The target is the archaeal KEOPS complex Pcc1-like subunit.

Target sequence: MKKAKIEIVFDCEEEAKLVENSVKPEVRDNVPKSKVGMQRESNLLFLFIESEDVSSLRAACNSYLKWVDTVIRLRREMENLRKTTSL

Starting nanobody, numbered sequentially along its chain: QVQLVETGGGLVQPGGSLRLSCTASGFTVISSPMTWYRQAPGKQRELVAVIFGRSGITNYTDSVRGRFTISRDNTKNMVYLQMNSLKPEDTAVYYCNVYGDDSWGQGTQVTVSS

A model of the two together, with the target as the first chain:
């Protein structure tokens, strides 16, 4: 059994809440051979990942970090459009 | 192979409504960050709306918020854009896409003109 704990620090609580809500359903349904937990405290998000082996642990970590990155990039792209229009 | 087919565009008067459809193949829409983009003549393609994977959380640019609604039918592997209270400024070719993917469909033309 291999374990990882990932702490992600966001700019603000609102961003952390968005990521938590967007990623939580993916945690429940998408990762074979792994157990994944998630907890948020203010602007901090913690991922707790347990896998049968190192290869499965690496795959699980990469999958969730990619999903987190996707959510952040989309939010920032939408936010940048708003900033552009509000001269 | 990712393939996307947009339909439902047309000519409509200001204040009218249209519903765009996107038929997806080669992937499952529920596990993907699905987006709608639009490109007006002489302008760059711009993001309009997003629906996140399994969460189903949606977001919109300010110019369409409250008027457009992105949705999906996971059993048909389809994504929709309901466009209400259309304005001339909404005139564009509309594209659906998987966020971050290089595969684009033909798009569907929406024209809002009196």
């Amino acid at each position: 059994m291999k374990k990882a704990k990932i702490e992600i620090v966001f700019d603000c609580e609102e961003e952390a809440k968005l990521v938590e809500n967007s990623v939580k359903p993916e945690v429940r349904d998408n990762v074979p051979k792994s157990k994944v937990g998630m907890q948020r405290e203010s602007n901090l998000l913690f991922l707790f990942i347990e896998s049968e082996d190192v290869s499965s642990l690496r795959a699980a970590c990469n999958s969730y970090l990619k999903w987190v990155d996707t959510v952040i990039r989309l939010r920032r792209e939408m936010e940048n459009l708003r900033k552009t229009t509000s001269l | 192979q990712v393939q996307l087919v947009e339909t439902g565009g047309g000519l409509v008067q200001p204040g009218g409504s249209l519903r765009l459809s996107c038929t997806a193949s080669g992937f499952t829409v529920i596990s993907s960050p699905m987006t709608w983009y639009r490109q007006a003549p002489g302008k760059q393609r711009e993001l309009v709306a997003v629906i996140f994977g399994r969460s189903g959380i949606t977001n919109y640019t300010d110019s369409v918020r409250g008027r457009f609604t992105i949705s999906r039918d996971n059993t048909k592997n389809m994504v929709y854009l309901q466009m209400n209270s259309l304005k001339p400024e909404d005139t564009a070719v509309y594209y659906c896409n998987v966020y971050g993917d290089d595969s684009w469909g033909q798009g569907t033309q929406v024209t809002v003109s009196s």

All structures and binding effects here, however plausible, are computed rather than measured.

Q: Is the P33N+F52Y+G53S+N59T nanobody predicted to bind more tightly than the starting design?

A: Yes, far more tightly, and it becomes the incumbent. The pose shifts. In CDR1, Asn33 meets the target's Leu74, whereas proline met Trp67 and Thr70. In CDR2, Tyr52 keeps phenylalanine's hydrophobic contacts with the target's Val71 and Leu74 and adds Leu18. Ser53 gains a hydrogen bond to the target's Arg28, while Thr59 loosens contact with its Met78. No single replacement can be credited.

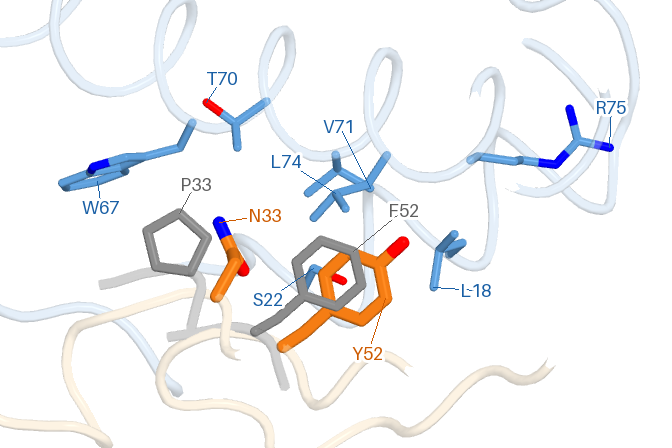
F52Y and P33N near the target's Leu18, Val71 and Leu74, with old side chains gray, new ones orange and target residues blue. Only one of the repeated predictions is pictured each time, with dashes for its possible hydrogen bonds; the text counts only contacts that most of the models share.

Q: How would you describe the predicted impact of N33F+Y52L+S53G+I57T on binding?

A: Strongly negative. No reliable pose emerges. Leucine lacks the ring that binder Tyr52 lays against the target's Leu18, Val71 and Leu74, and glycine lacks Ser53's hydroxyl. Either loss could contribute.

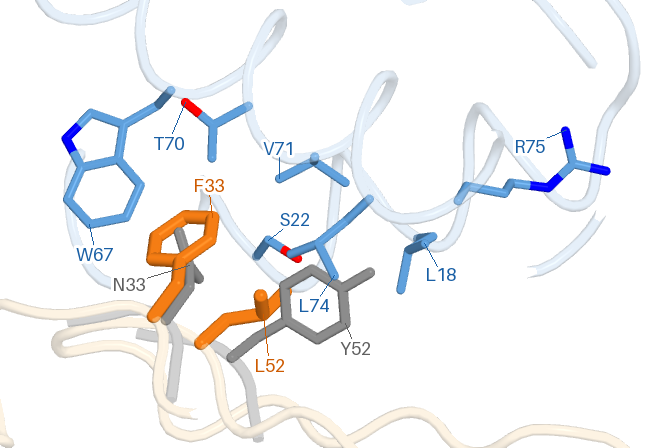
Y52L and N33F near the target's Trp67, Val71 and Leu74.

Q: Would you expect Y52I+R54N+S55N+I57W to destabilise the complex?

A: Yes, severely, and the modelled placement is uncertain. Besides losing the Tyr52 ring, the binder gives up the charge behind Arg54's salt bridge to the target's Asp29. Tryptophan may also crowd the target's Leu18, which isoleucine touched.

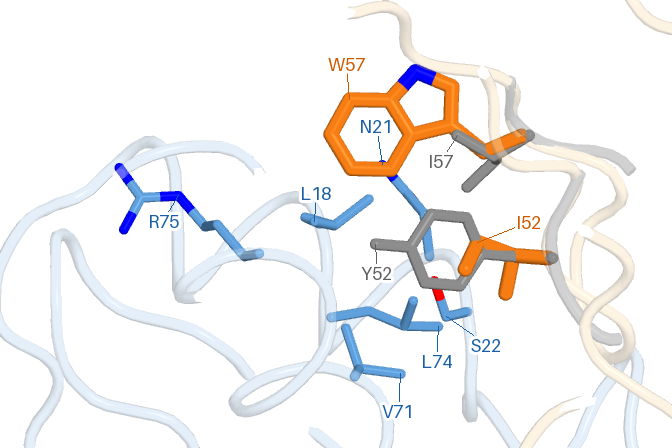
I57W and Y52I overlaid on the incumbent's pose, near the target's Leu18, Asn21 and Val71.

Q: Is N33F+Y52L+S53G+R54A predicted to bind more tightly than the incumbent?

A: No, much more weakly, without a dependable pose. The binder keeps Ile57 this time but loses its Tyr52 ring, Ser53 hydroxyl and Arg54 charge together, so their effects cannot be separated.

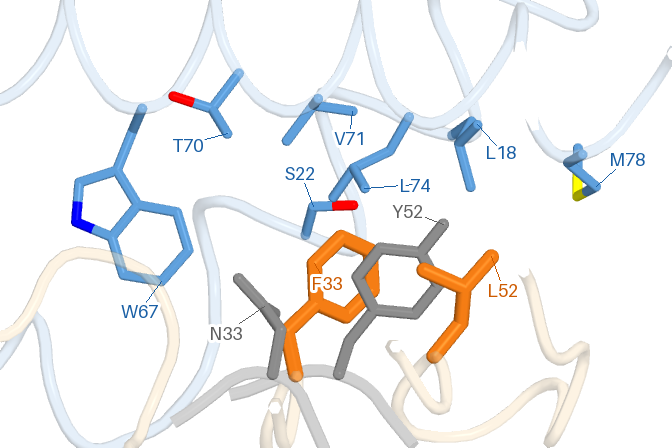
Y52L and N33F near the target's Leu18, Val71 and Leu74.

Q: What impact is Y52K+S55K+I57Y+T59I likely to have?

A: A strongly negative one, leaving the docking unresolved. Binder Lys52 would bring charge to the target's hydrophobic Leu18, Val71 and Leu74, while Lys55 replaces a compact serine beside the target's Asn21. Both are plausible mismatches.

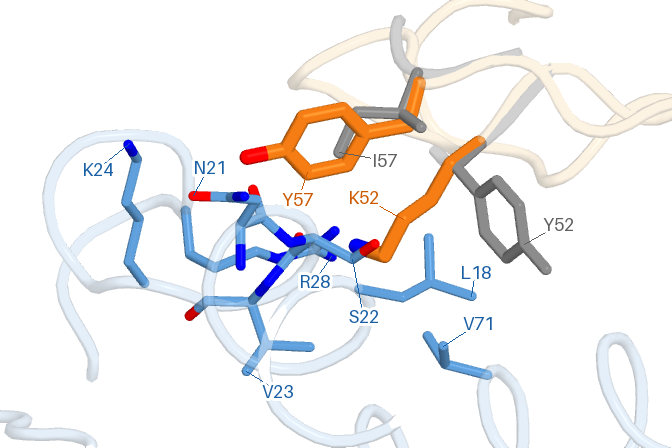
Y52K and I57Y overlaid on the incumbent's pose, near the target's Leu18, Asn21 and Val71.

Q: Would you expect Y52W+S53G to destabilise the complex?

A: Yes, greatly, and no trustworthy pose is found. Tryptophan keeps binder position 52 aromatic but may be too large for tyrosine's site. Glycine also removes the hydrogen bond to the target's Arg28, so size is only one candidate.

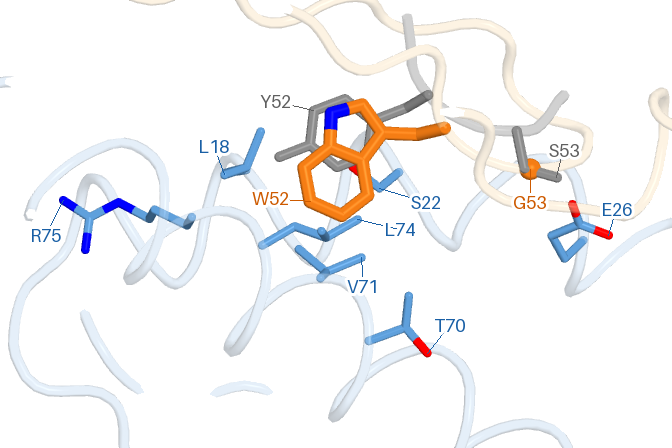
Y52W and S53G near the target's Leu18, Ser22 and Val71.

Q: Is I30Y+I57V+D102G predicted to bind more tightly than the incumbent?

A: Yes, and it becomes the incumbent. Binder position 57 trades the target's Leu18 for Asn21. Binder Tyr52 and Ser55 reach the target's Ser22, although Tyr52 leaves Leu18. Neither position 30 in CDR1 nor 102 in CDR3 makes steady contact before or after, so the contacts leave the gain largely unexplained.

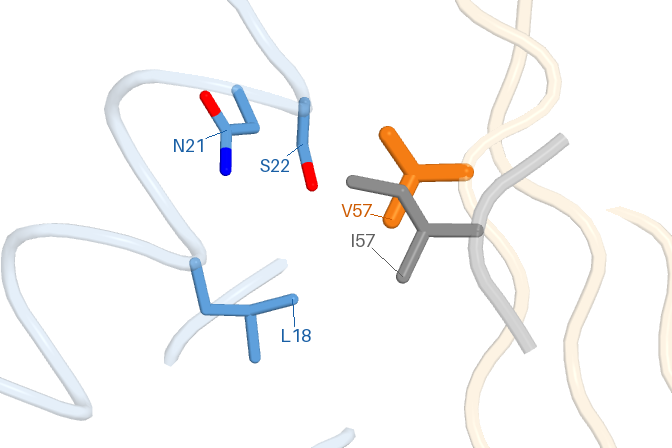
I57V near the target's Leu18, Asn21 and Ser22.

Q: How would you describe the predicted impact of V50G+Y52E+S55N?

A: Strongly negative, with no credible pose. In CDR2, Val50 and Tyr52 both cover the target's Leu74. Removing one side chain and making the other acidic probably leaves that hydrophobic surface poorly matched.

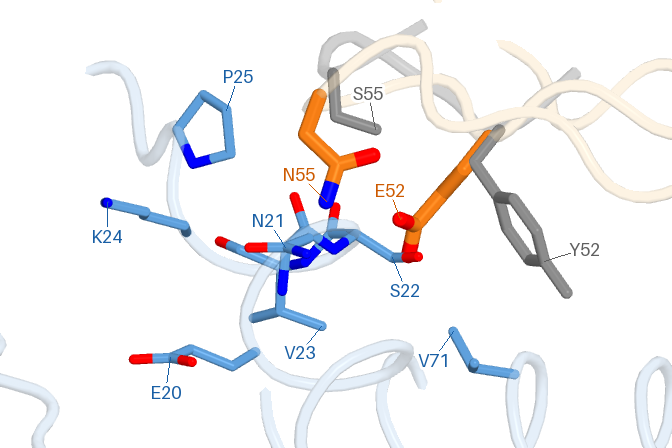
Y52E and S55N overlaid on the incumbent's pose, near the target's Asn21, Ser22 and Val71.

Q: Would you expect V50L+Y52L to destabilise the complex?

A: Yes, severely, and the binder cannot be placed reliably. Both positions faced the target's Leu74 and both now carry hydrophobic leucines, suggesting that shape matters as well as hydrophobicity.

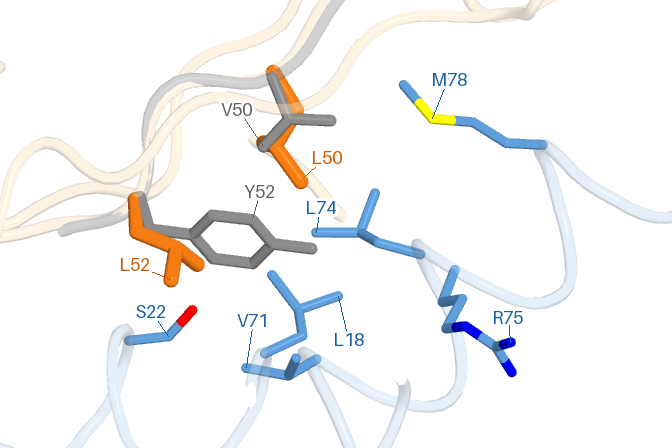
Y52L and V50L overlaid on the incumbent's pose, near the target's Val71, Leu74 and Met78.

Q: Is S53T+R54W predicted to bind more tightly than the incumbent?

A: No, far more weakly. Binder Thr53 only grazes the target's Ser22, as serine did, while position 54 moves from the target's Asn30 to Val27. Despite new contacts elsewhere, framework Tyr37 loses its hydrogen bond to the target's Glu77. A bulky, uncharged ring may suit this polar target loop poorly.

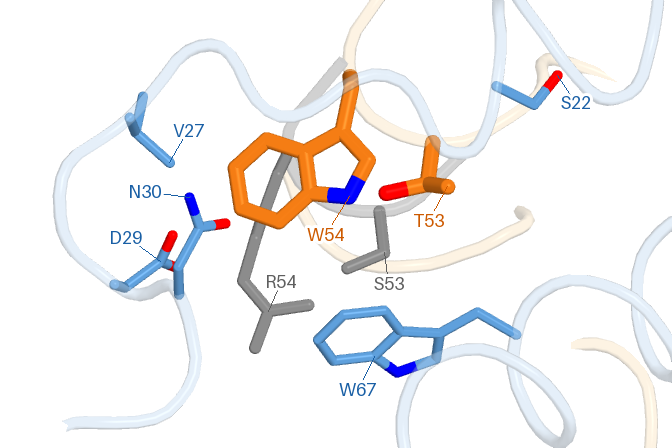
R54W and S53T near the target's Ser22, Val27 and Asn30.

Q: What impact is S31D+D101N likely to have?

A: A positive one, and this variant becomes the incumbent. In CDR1, Asp31 just brushes the target's Trp67, while CDR3 position 101 still makes no steady contact. Binder Arg54 regains its salt bridge to the target's Asp29, so the benefit may be indirect.

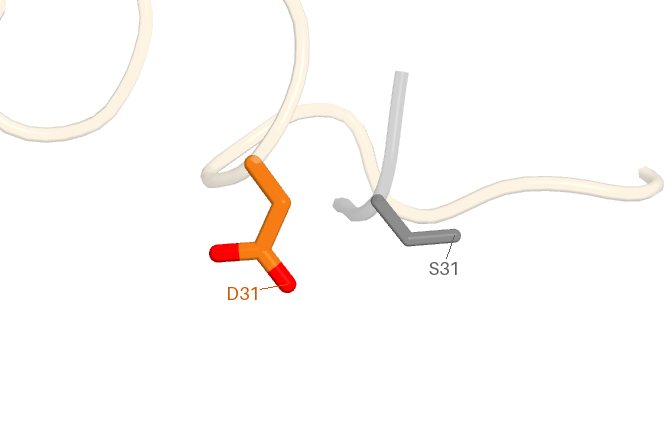
The binder's S31D replacement, with no target residue close enough to draw.

Q: Would you expect T35V+S53G+Y99E to destabilise the complex?

A: Yes, greatly. In CDR3, Glu99 forms a salt bridge to the target's Arg73 but loses tyrosine's hydrogen bond to Glu77. Binder Gly53 forfeits the hydrogen bonds serine makes in this incumbent to the target's Trp67 and Ser22 backbone. Binder position 35 still only skims the target's Leu74. The new charge pair apparently cannot offset the losses.

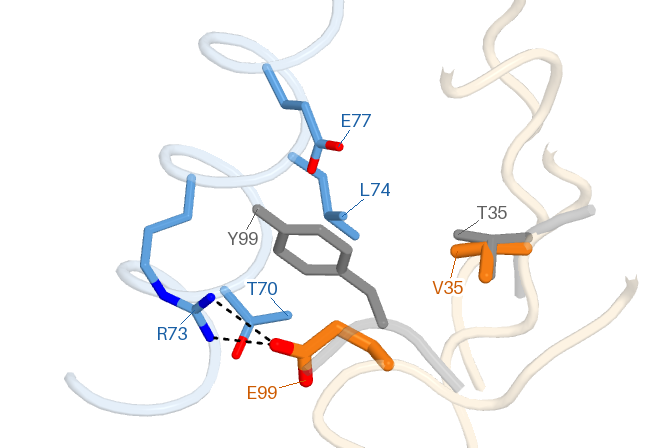
Y99E and T35V near the target's Arg73, Leu74 and Glu77.

Q: Is S53G+T59N+N101D+G102S predicted to bind more tightly than the incumbent?

A: No, much more weakly. Binder Asn59 sits more firmly against the target's Met78, and positions 101 and 102 remain without steady contacts. Gly53 loses serine's hold on the target's Ser22 and Trp67, the likeliest cause, though not an isolated one.

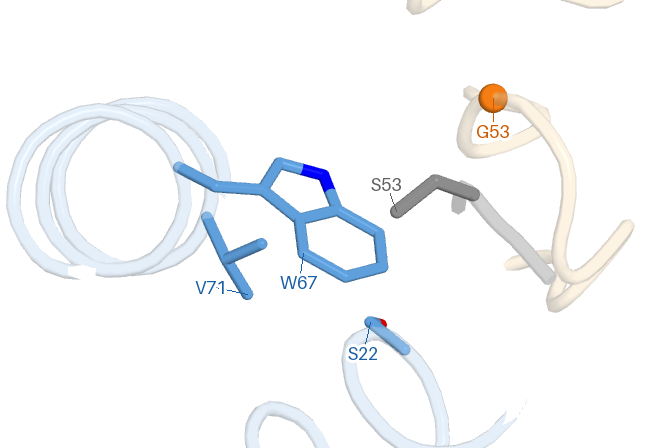
S53G near the target's Ser22, Trp67 and Val71.

Q: How would you describe the predicted impact of Y30I+Y52L+S53G+T59N?

A: Strongly negative, with no convincing pose. In the incumbent, Tyr30 hydrogen-bonds to the target's Glu26, and Tyr52 to the backbone of its Arg75. These replacements remove both hydroxyls along with Ser53's, probably stripping away polar anchors.

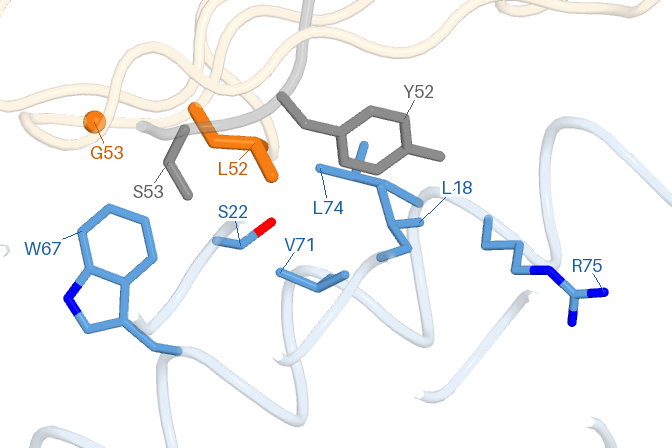
Y52L and S53G near the target's Ser22, Trp67 and Arg75.

Q: Would you expect Y52N+S55H to destabilise the complex?

A: Yes, severely, and the pose becomes uncertain. Asparagine is short and polar for Tyr52's hydrophobic site. Binder Ser55 makes a backbone hydrogen bond with the target's Asn21 and also bonds to its Ser22, a close fit that histidine may disrupt.

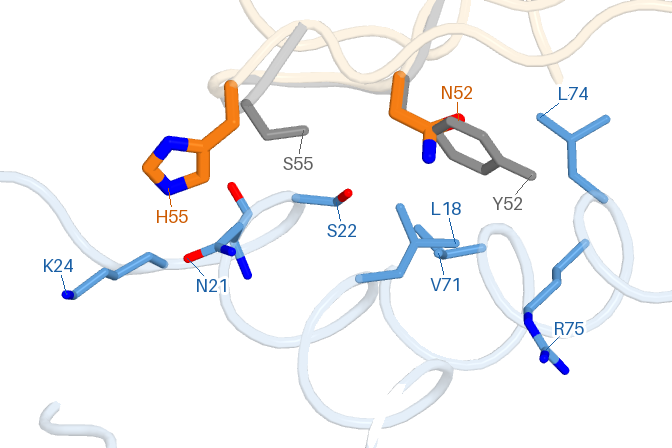
S55H and Y52N overlaid on the incumbent's pose, near the target's Asn21, Ser22 and Leu74.

Q: Is N33F+T59N predicted to bind more tightly than the incumbent?

A: No, far more weakly. Binder Phe33 keeps asparagine's contact with the target's Leu74 and adds Trp67, Thr70 and Val71, while Asn59 settles against the target's Met78. These added contacts do not explain the decline, though the ring might crowd the interface.

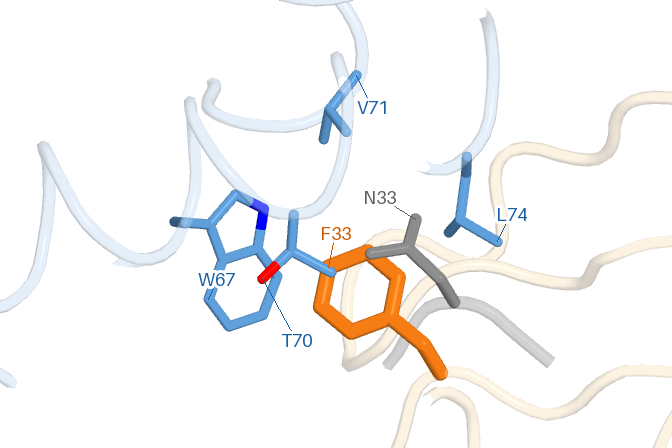
N33F near the target's Trp67, Thr70, Val71 and Leu74.

Q: What impact is N33F+R54A likely to have?

A: A strongly negative one. Binder Phe33 again spreads across the target's helix. Ala54 still touches the target's Glu26 but loses arginine's salt bridge to Asp29, hydrogen bond to the Lys24 backbone, and contacts with Ser22 and Trp67. Either replacement could be responsible.

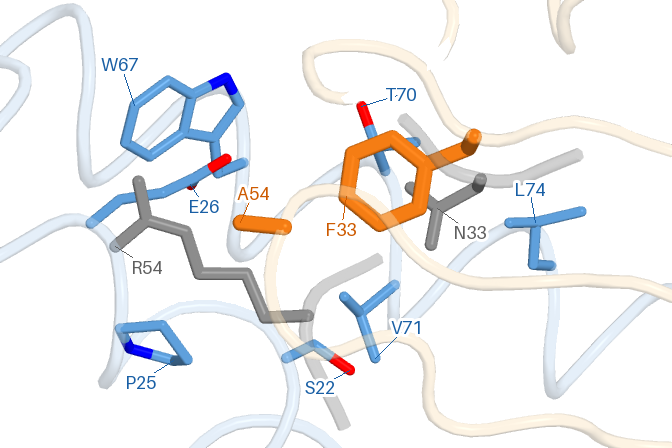
R54A and N33F near the target's Glu26, Trp67 and Leu74.

Q: Would you expect T35K+S53A+S55Y to destabilise the complex?

A: Yes, greatly, with no reliable placement. Binder Lys35 would put charge near the target's Leu74, Ala53 lacks serine's hydroxyl, and Tyr55 may be too bulky beside the target's Asn21 and Ser22.

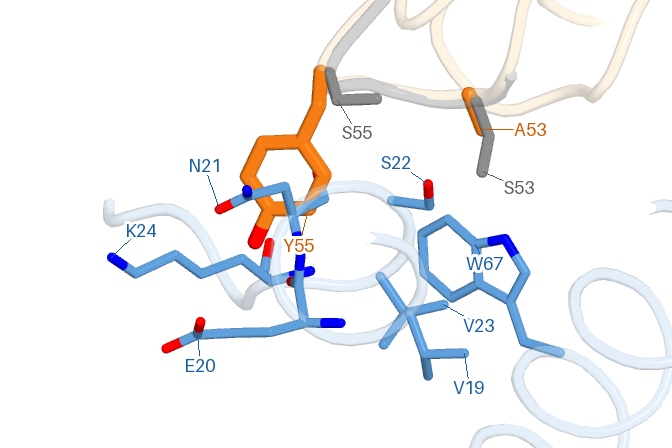
S55Y and S53A overlaid on the incumbent's pose, near the target's Asn21, Ser22 and Trp67.

The best design carries I30Y+S31D+P33N+F52Y+G53S+I57V+N59T+D101N+D102G and is predicted to bind far better than the start, with a confidently modelled interface.

Final sequence: QVQLVETGGGLVQPGGSLRLSCTASGFTVYDSNMTWYRQAPGKQRELVAVIYSRSGVTTYTDSVRGRFTISRDNTKNMVYLQMNSLKPEDTAVYYCNVYGNGSWGQGTQVTVSS

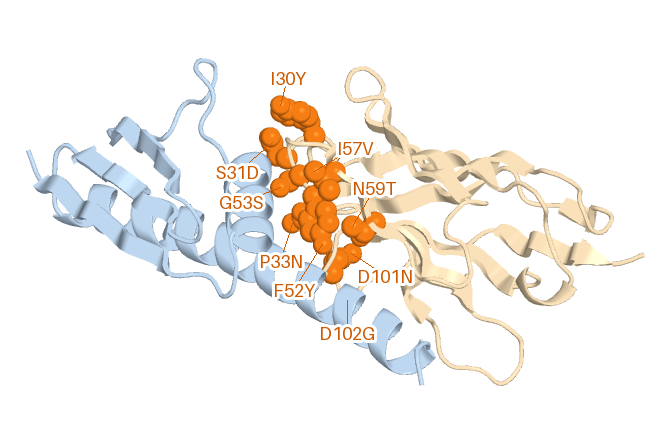
The final complex, with the target pale blue, the binder pale orange and side chains differing from the start as orange spheres.

The predictions favor covering the target's hydrophobic helical surface and hydrogen-bonding around its edges, chiefly through CDR2. Binder Tyr52 lies against the target's Leu18, Val71 and Leu74 and bonds to the Arg75 backbone. Binder Leu47, Val50 and Val57 extend the hydrophobic cover, while Tyr99 spans the target's Thr70, Arg73 and Leu74 and bonds to Glu77.

At the edges, the predictions favor small hydroxyl-bearing serines at binder positions 53 and 55 near the target's Ser22, a long positive arginine at 54 reaching its Asp29, and tyrosine at 30 beside its Glu26.

They disfavor replacing binder Tyr52 with aliphatic, charged, small polar or larger residues, as well as losing Ser53 or Arg54, enlarging Ser55, or placing phenylalanine at 33. Because every replacement came with others, these preferences remain inferences.